# Side-chain preferences of a nanobody against a *Hyphomonas* PIN domain

The surface that the nanobody covers on this PIN domain-containing protein from *Hyphomonas* is largely helical. Alanine, isoleucine and proline form a nonpolar patch, bordered by loops and charged side chains. All structures here are modeled, so every effect on binding is a prediction rather than a measurement.

Target sequence: MSIVLDIDVVVDGCRPDGGASYELMVRIASGKLKTYCSPELHADYGVALQGAVQRREVRLSSAKASQLLDSFSHFVTSVDIEMAHIAEIIAEAPDLVNVIATARSGKAEMIVTNRPDEVKAVLKSRTIKIVRPEDMI

Starting nanobody: QVQLVESGGGLVQAGGTLKLSCAASGSIFGIIALAWYRQAPGKQRELVASITSNGLTYYADSVKGRFTISKDNAENTLYLRMNSLKPEDTAVYYCKAVKGYYGDRADYWGQGTQVTVSS

Structure prediction before any mutation:
């Protein structure tokens, strides 16, 4: 079973009170879930998490947040994004471009997200399932 | 928090070239995408071209091959080079910035610059 995480799941997963998202991140770190990322998606995670730190939605220092994301990269498989997978996504949902492009390029079985209706509207795939973190734990 | 100021619009003959600029200022950290939209009289605003922070581009079919979107990160400026202009390209052109992700996402718009292509 192979997955890609939406940005909201990664940010919530960096909070001990992040519920299912936190527990999912622990499972990934234990090697129980094949998780794809890409250099571009990893950069999106970084920007989003630092924003959440600045807004005090995540109780970490900026440096600690960076350390968590660097360590997360050791538990995921990196995928190169193919340009053929992104054209219509850029137009419709620029904040989802790299999530969806990584999932398509890696042929992931699932995208895990807290906004499944928004992801479904953009993805338009019959083969990639869209699930909540609660469904994975 | 993000201010966008377009320039470079004007009157041009069909077949001509224009280069639009959009200067971004304010709280620009966290912009994930920049785009050009246009709105012709009596029509809905439509996406023309967009570029992500990591340089991925999209073009509407009506402008593909004629228009080029680019950005200068050092000057925080978005560009649209428009070649082989047609009367159908006549519109107000708007710069858009998308900042942040999911619940923190905010969209910012410029005031627009008029492009008029005469036959």
């Amino acid at each position: 079973m192979s997955i890609v995480l939406d940005i909201d799941v990664v940010v919530d997963g960096c909070r001990p009170d992040g519920g299912a998202s936190y527990e999912l991140m622990v499972r990934i770190a234990s090697g129980k879930l094949k998780t794809y990322c890409s250099p571009e998606l990893h950069a999106d995670y970084g920007v989003a998490l630092q924003g959440a730190v600045q807004r005090r939605e995540v109780r970490l220092s900026s440096a600690k947040a960076s350390q968590l994301l660097d360590s997360f990269s050791h538990f995921v498989t990196s995928v190169d994004i193919e340009m053929a997978h992104i054209a219509e996504i850029i137009a419709e949902a620029p904040d989802l471009v790299n999530v969806i492009a990584t999932a398509r390029s890696g042929k992931a079985e699932m995208i895990v997200t807290n906004r499944p209706d928004e992801v479904k509207a953009v993805l338009k795939s019959r083969t990639i399932k869209i699930v909540r973190p609660e469904d994975m734990i | 928090q993000v201010q966008l100021v377009e320039s470079g619009g004007g009157l041009v003959q069909a077949g001509g070239t224009l280069k639009l600029s959009c200067a971004a200022s304010g709280s620009i950290f966290g912009i994930i995408a920049l785009a050009w939209y246009r709105q012709a009289p009596g029509k809905q605003r439509e996406l023309v071209a967009s570029i992500t922070s990591n340089g991925l581009t999209y073009y509407a079919d009506s402008v593909k091959g004629r228009f080029t979107i680019s950005k200068d990160n050092a000057e925080n400026t978005l560009y649209l080079r428009m070649n082989s202009l047609k009367p159908e390209d006549t519109a107000v052109y708007y710069c858009k910035a998308v900042k942040g992700y999911y619940g923190d996402r905010a969209d910012y718009w410029g005031q627009g610059t008029q492009v008029t292509v005469s036959s």

Residues are numbered sequentially along each chain, not by an antibody scheme. Each candidate is made from, and compared with, the incumbent, the best design so far.

## 1. Y102W

The first candidate carries Y102W in the binder's CDR3. The tyrosine rests against target I7, D8, V11 and R115 and makes a backbone hydrogen bond with target D95. Predicted affinity is much lower, and the starting design remains the incumbent. No reliable pose emerges, perhaps because the larger indole fits poorly where the phenol sits.

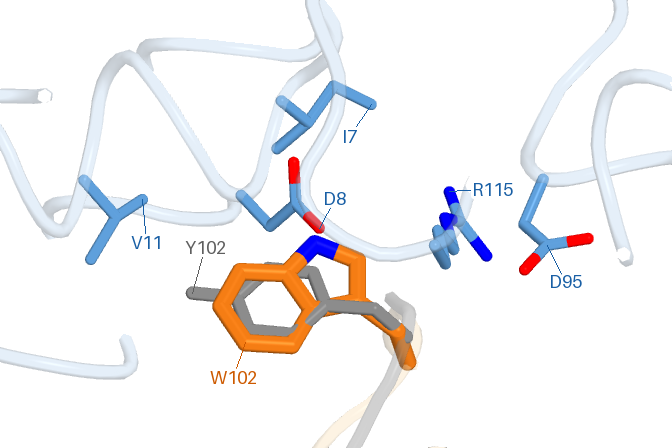
Y102W beside target I7, D8, V11, D95 and R115, with the old side chain gray, the new one orange and target residues blue. Dashes in these pictures mark polar contacts in a single prediction; only those that persist from model to model count as bonds in the text.

## 2. A33V and Y58R

A33V enlarges a CDR1 residue touching target P94, while Y58R replaces a CDR2 ring lying on target A87, I90 and A91. The pair is computed to be strongly unfavorable and is dropped. The complex cannot be modeled with confidence. Crowding by valine or a charge on nonpolar surface could each be responsible.

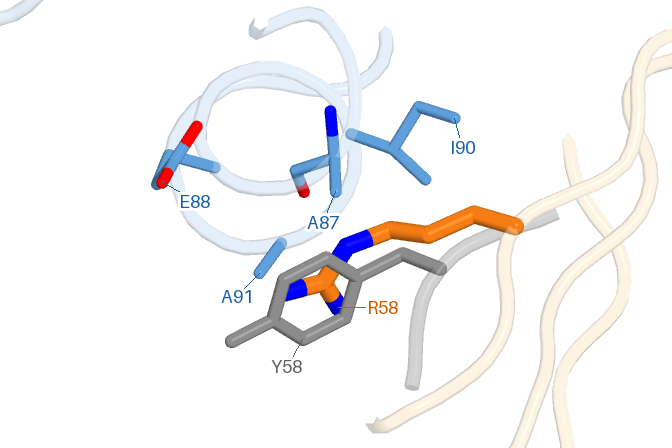
Y58R near target A87, E88, I90 and A91.

## 3. Y102Q

Y102Q substitutes a flexible amide for the ring that meets target I7, D8, V11 and R115. Predicted affinity falls far below the incumbent's, with no dependable pose. Since tryptophan also fares badly, the site seems to favor tyrosine's particular shape, which neither polarity nor aromaticity alone supplies.

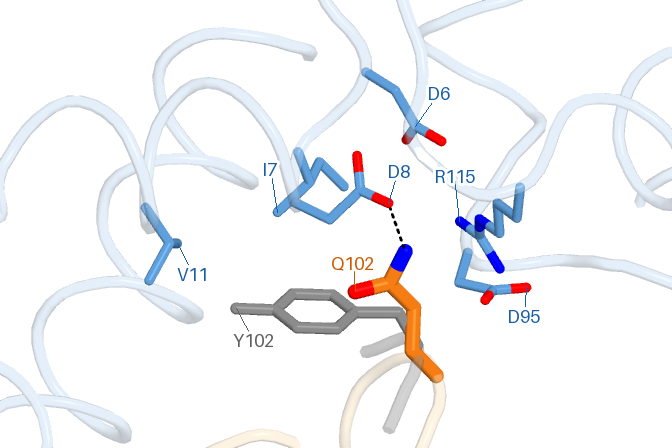
Y102Q among target I7, D8, V11, D95 and R115.

## 4. I32D

I32D puts a carboxylate in CDR1, where isoleucine contacts target P94 and D95. Predicted affinity is higher, and this candidate becomes the incumbent.

The aspartate only grazes target I90, but the whole binder shifts. Binder Y37 and S50 gain hydrogen bonds to the backbone of target A91 and A87, respectively, and binder A33 moves from target P94 to I90. Binder Y101 loses its contact with target I7 and its hydrogen bond to D44. The benefit may come from this repositioning, since the aspartate's own contacts do not explain it.

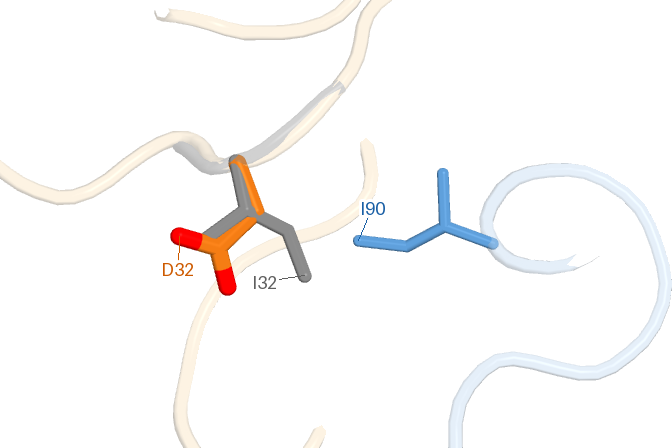
I32D near target I90.

## 5. Y102W

Y102W is now applied to the shifted binder, whose tyrosine lies against target I7 and A48. The mutation is again computed to be highly unfavorable and is discarded. No credible pose is found, suggesting that tryptophan is an awkward fit in either arrangement.

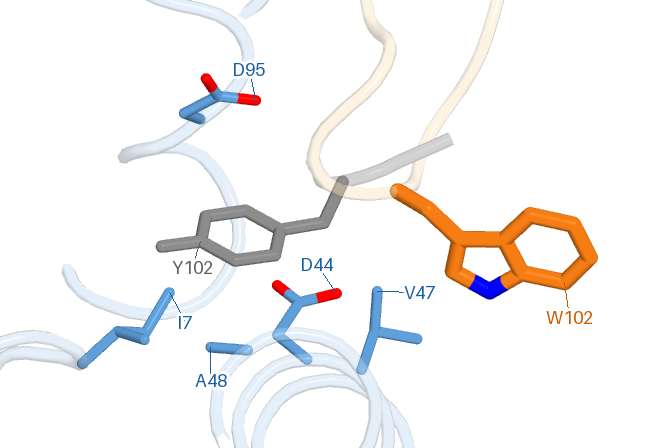
Y102W with target I7, D44, V47, A48 and D95.

## 6. Y58R

Here Y58R is made alone, replacing a ring that now contacts target A87 and E88. Predicted affinity is far lower, and the incumbent stays. The placement is uncertain, even though E88 might have offered a salt bridge. A long cation may be ill suited to the start of this target helix, where backbone amides carry partial positive charge.

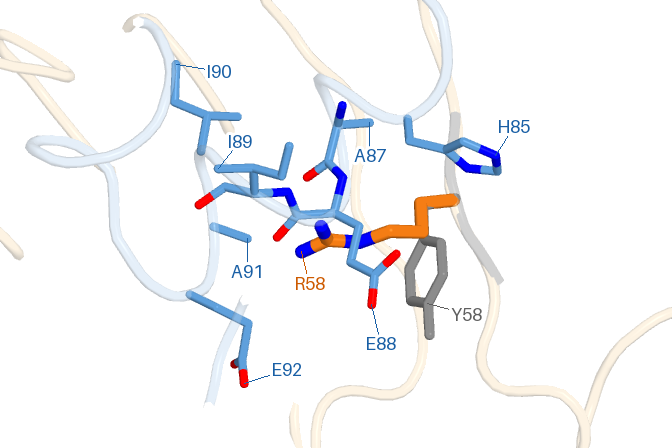
Y58R beside target H85, A87, E88, I90 and A91.

## 7. D32N

D32N removes the charge but keeps the approximate shape of a binder residue that only brushes target I90. The change is computed to be very unfavorable, so aspartate is retained. The variant has no trustworthy pose. Aspartate's advantage over both asparagine and isoleucine points to the charge, although no contact reveals why.

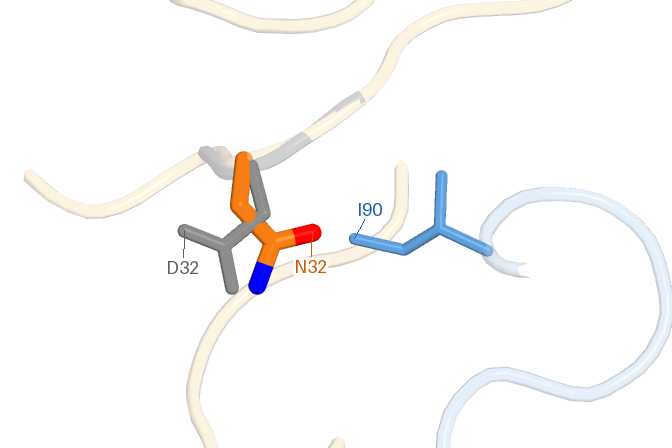
D32N near target I90.

## 8. S50M and Y58V

S50M replaces the serine hydrogen-bonded to the backbone of target A87, and Y58V shrinks the ring on target A87 and E88. Together they give a much lower predicted affinity and are set aside. The model settles on no clear complex. Loss of the hydroxyl or of the ring's packing could account for this, and the pair does not separate them.

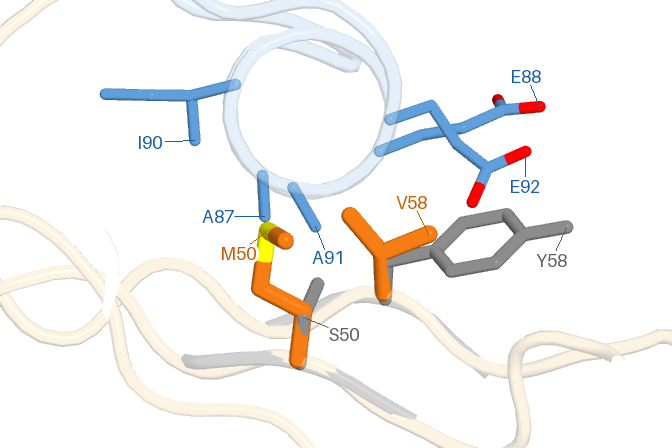
S50M and Y58V with target A87, E88, I90, A91 and E92.

## 9. Y58E

Y58E exchanges the ring on target A87 and E88 for a flexible acid. Predicted affinity drops steeply, leaving the incumbent in place. No pose is well supported. Glutamate may give up the ring's packing while bringing its charge too near target E88.

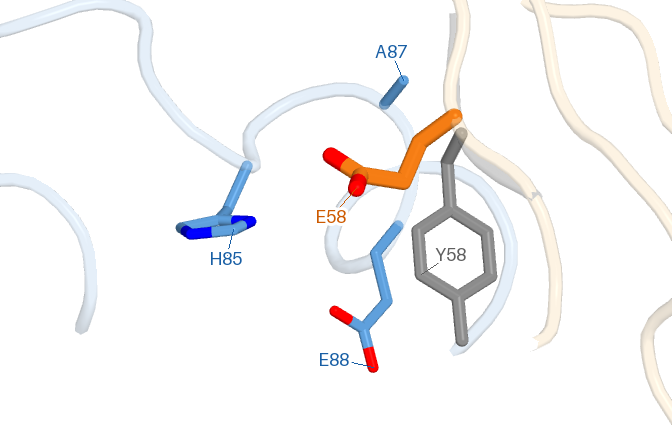
Y58E near target H85, A87 and E88.

## 10. Y58D

Y58D replaces the same tyrosine, on target A87 and E88, with a shorter acid. This mutation is computed to be favorable and joins I32D in the incumbent.

The aspartate nestles against target I86 and A87 and hydrogen-bonds to their backbone. It probably caps the helix beginning there, where exposed amide groups welcome a carboxylate. Glutamate, one methylene longer, presumably lacks the matching geometry.

Elsewhere, binder A33 regains target P94, and binder A35 and Y37 pack against target A91, though Y37 loses its hydrogen bond. Binder T52 parts from target A87, and binder Y102 from target A48.

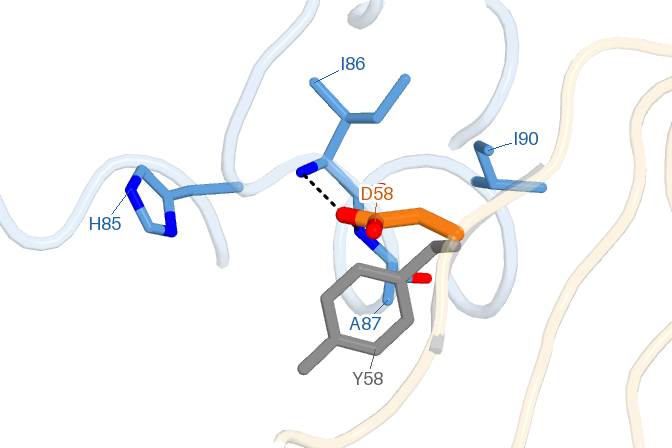
Y58D with target H85, I86, A87 and I90.

## 11. A33W and A35W

A33W and A35W place large rings in CDR1, where binder A33 touches target I90 and P94 and binder A35 touches target A91. Predicted affinity is much lower, and both alanines are kept. The complex is not confidently placed. Where methyl groups already reach the target, indoles probably lack room, though either mutation might be responsible.

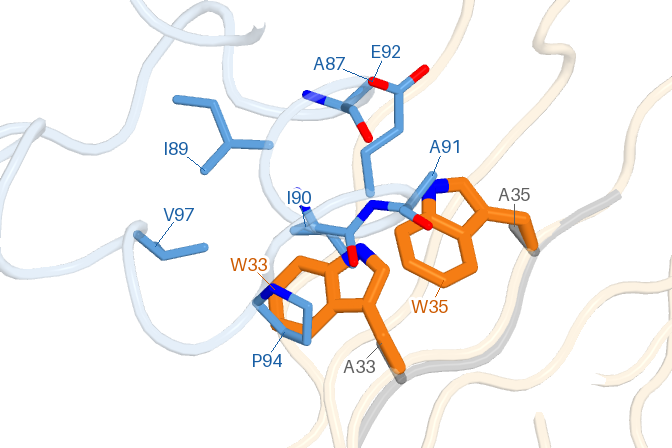
A33W and A35W facing target I90, A91, E92, P94 and V97.

## 12. T57S and Y59F

T57S removes a methyl group and Y59F a hydroxyl from CDR2 residues that only skim target I90 and A87, respectively. The candidate has higher predicted affinity, and both mutations are carried forward. The new side chains remain just as peripheral, while binder Y101 loses contact with target D95. These contacts do not explain the gain, and neither mutation can be credited alone.

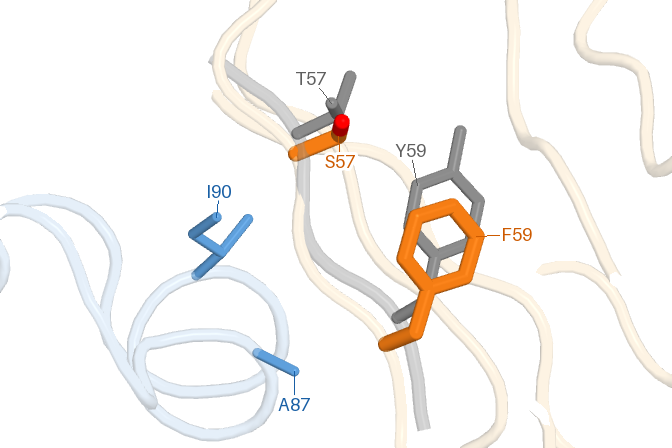
T57S and Y59F near target A87 and I90.

## 13. S50L

S50L introduces a branched hydrocarbon where the binder's serine hydrogen-bonds to the backbone of target A87 and lies against I90 and A91. It is computed to be strongly unfavorable and is not kept. No reliable pose results. Despite the nonpolar neighbors, leucine is probably too bulky, and it cannot replace the hydrogen bond.

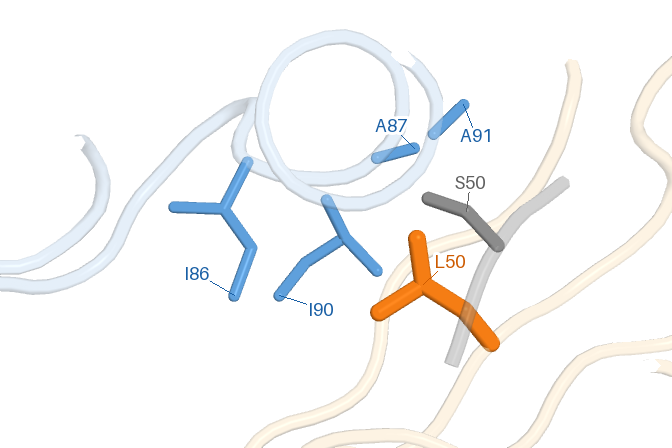
S50L against target I86, A87, I90 and A91.

## 14. I51R and D58P

I51R alters a binder residue at the fringe of target I90. D58P removes the aspartate, which now hydrogen-bonds to the backbone of target H85, I86 and A87. Predicted affinity is far lower, and the incumbent stands. The binder's position is unresolved. Proline's side chain cannot make those bonds, but the arginine could also disturb CDR2.

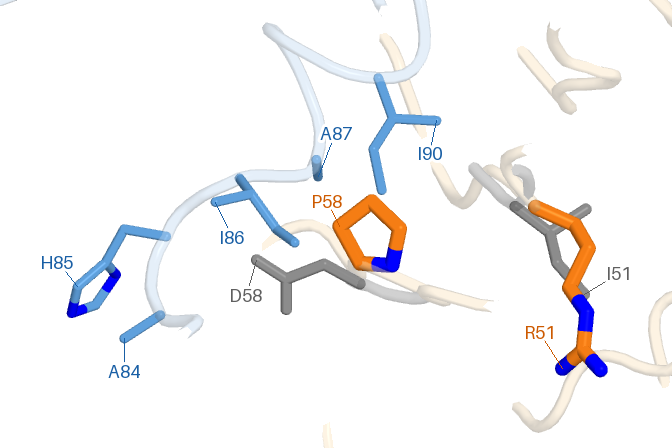
I51R and D58P near target H85, I86, A87 and I90.

## 15. S50W and D58L

S50W and D58L make two polar binder residues hydrophobic: the serine bonded to the backbone of target A87, and the aspartate bonded to that of target H85 through A87. The combination is computed to be highly unfavorable and is rejected. It yields no convincing pose, plausibly because it removes both sets of bonds while adding bulk.

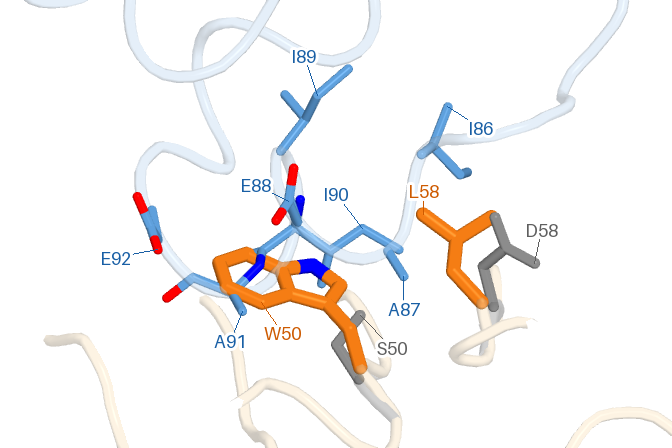
S50W and D58L with target I86, A87, E88, I90 and A91.

## 16. D58T

D58T puts a small, neutral hydroxyl side chain in place of the carboxylate that meets the backbone of target H85, I86 and A87. Predicted affinity is much lower, so aspartate stays. With no dependable pose to inspect, the likeliest inference is that threonine lacks the charge and reach to cap the helix.

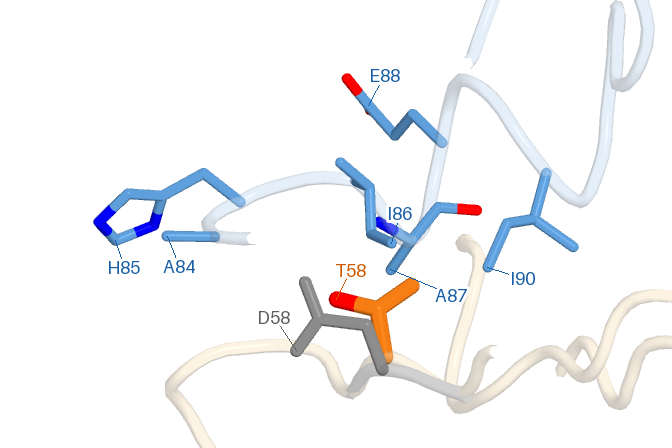
D58T beside target H85, I86, A87 and E88.

## 17. S50Q

S50Q lengthens the polar binder residue that hydrogen-bonds to the backbone of target A87 and touches I90 and A91. The substitution is computed to be very unfavorable, and the incumbent is unchanged. The pose is again uncertain. Glutamine can donate a hydrogen bond yet fares badly, as leucine does, which suggests that space here is tight.

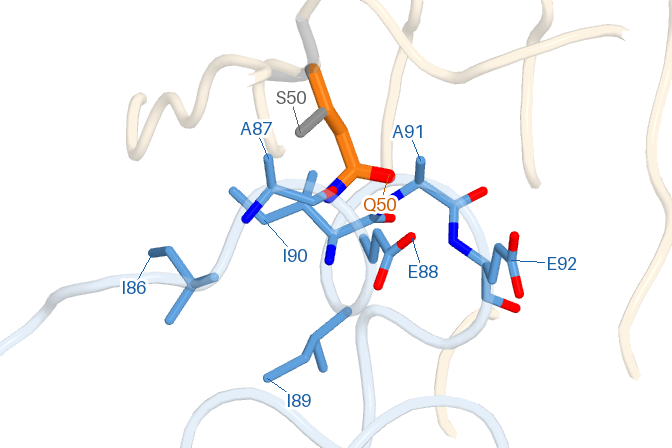
S50Q against target I86, A87, I90 and A91.

## The resulting design and what the target favors

The best design overall is candidate 12, carrying I32D, T57S, Y58D and Y59F. Its interface is modeled with confidence, and its predicted affinity is far higher than the starting nanobody's.

Final sequence: QVQLVESGGGLVQAGGTLKLSCAASGSIFGIDALAWYRQAPGKQRELVASITSNGLSDFADSVKGRFTISKDNAENTLYLRMNSLKPEDTAVYYCKAVKGYYGDRADYWGQGTQVTVSS

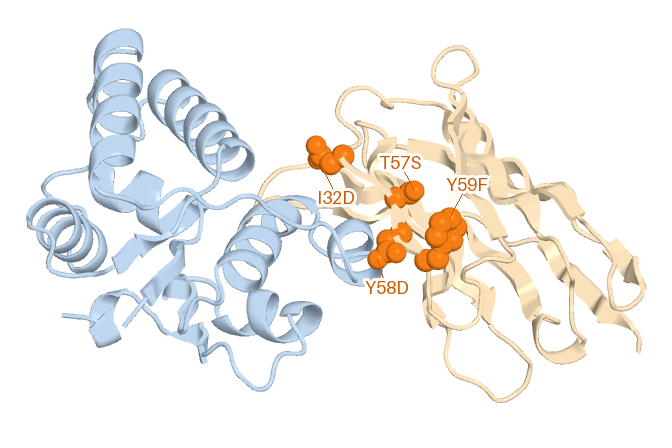
The whole final complex, with the target pale blue, the binder pale orange and side chains that differ from the start as orange spheres.

The predictions favor a close fit over target A87, I90, A91 and P94, with polar groups engaging the target's backbone. Binder position 58 does best with aspartate, at the helix start beside target H85 to A87, and position 50 with a small serine bonded to A87. Alanines at binder 33 and 35 lie against the nonpolar patch, supported by Y37, L47, T52 and V98. Aspartate is preferred at binder 32, which finally touches target P94, for reasons that remain unclear. Binder S57 and F59 are supported only as a pair.

In CDR3, the predictions favor tyrosine at 102, against target I7, D8 and R115. Binder K96 hydrogen-bonds to the backbone of target A91, and binder R105 forms salt bridges with target D95 and E118 despite the like charge of nearby R115, although neither position is tested.

The models argue against larger side chains at binder 50, tryptophan or glutamine at 102, arginine at 58 and, less conclusively, added bulk at 33 and 35. They also disfavor near matches for the aspartates: asparagine at 32, and glutamate or threonine at 58.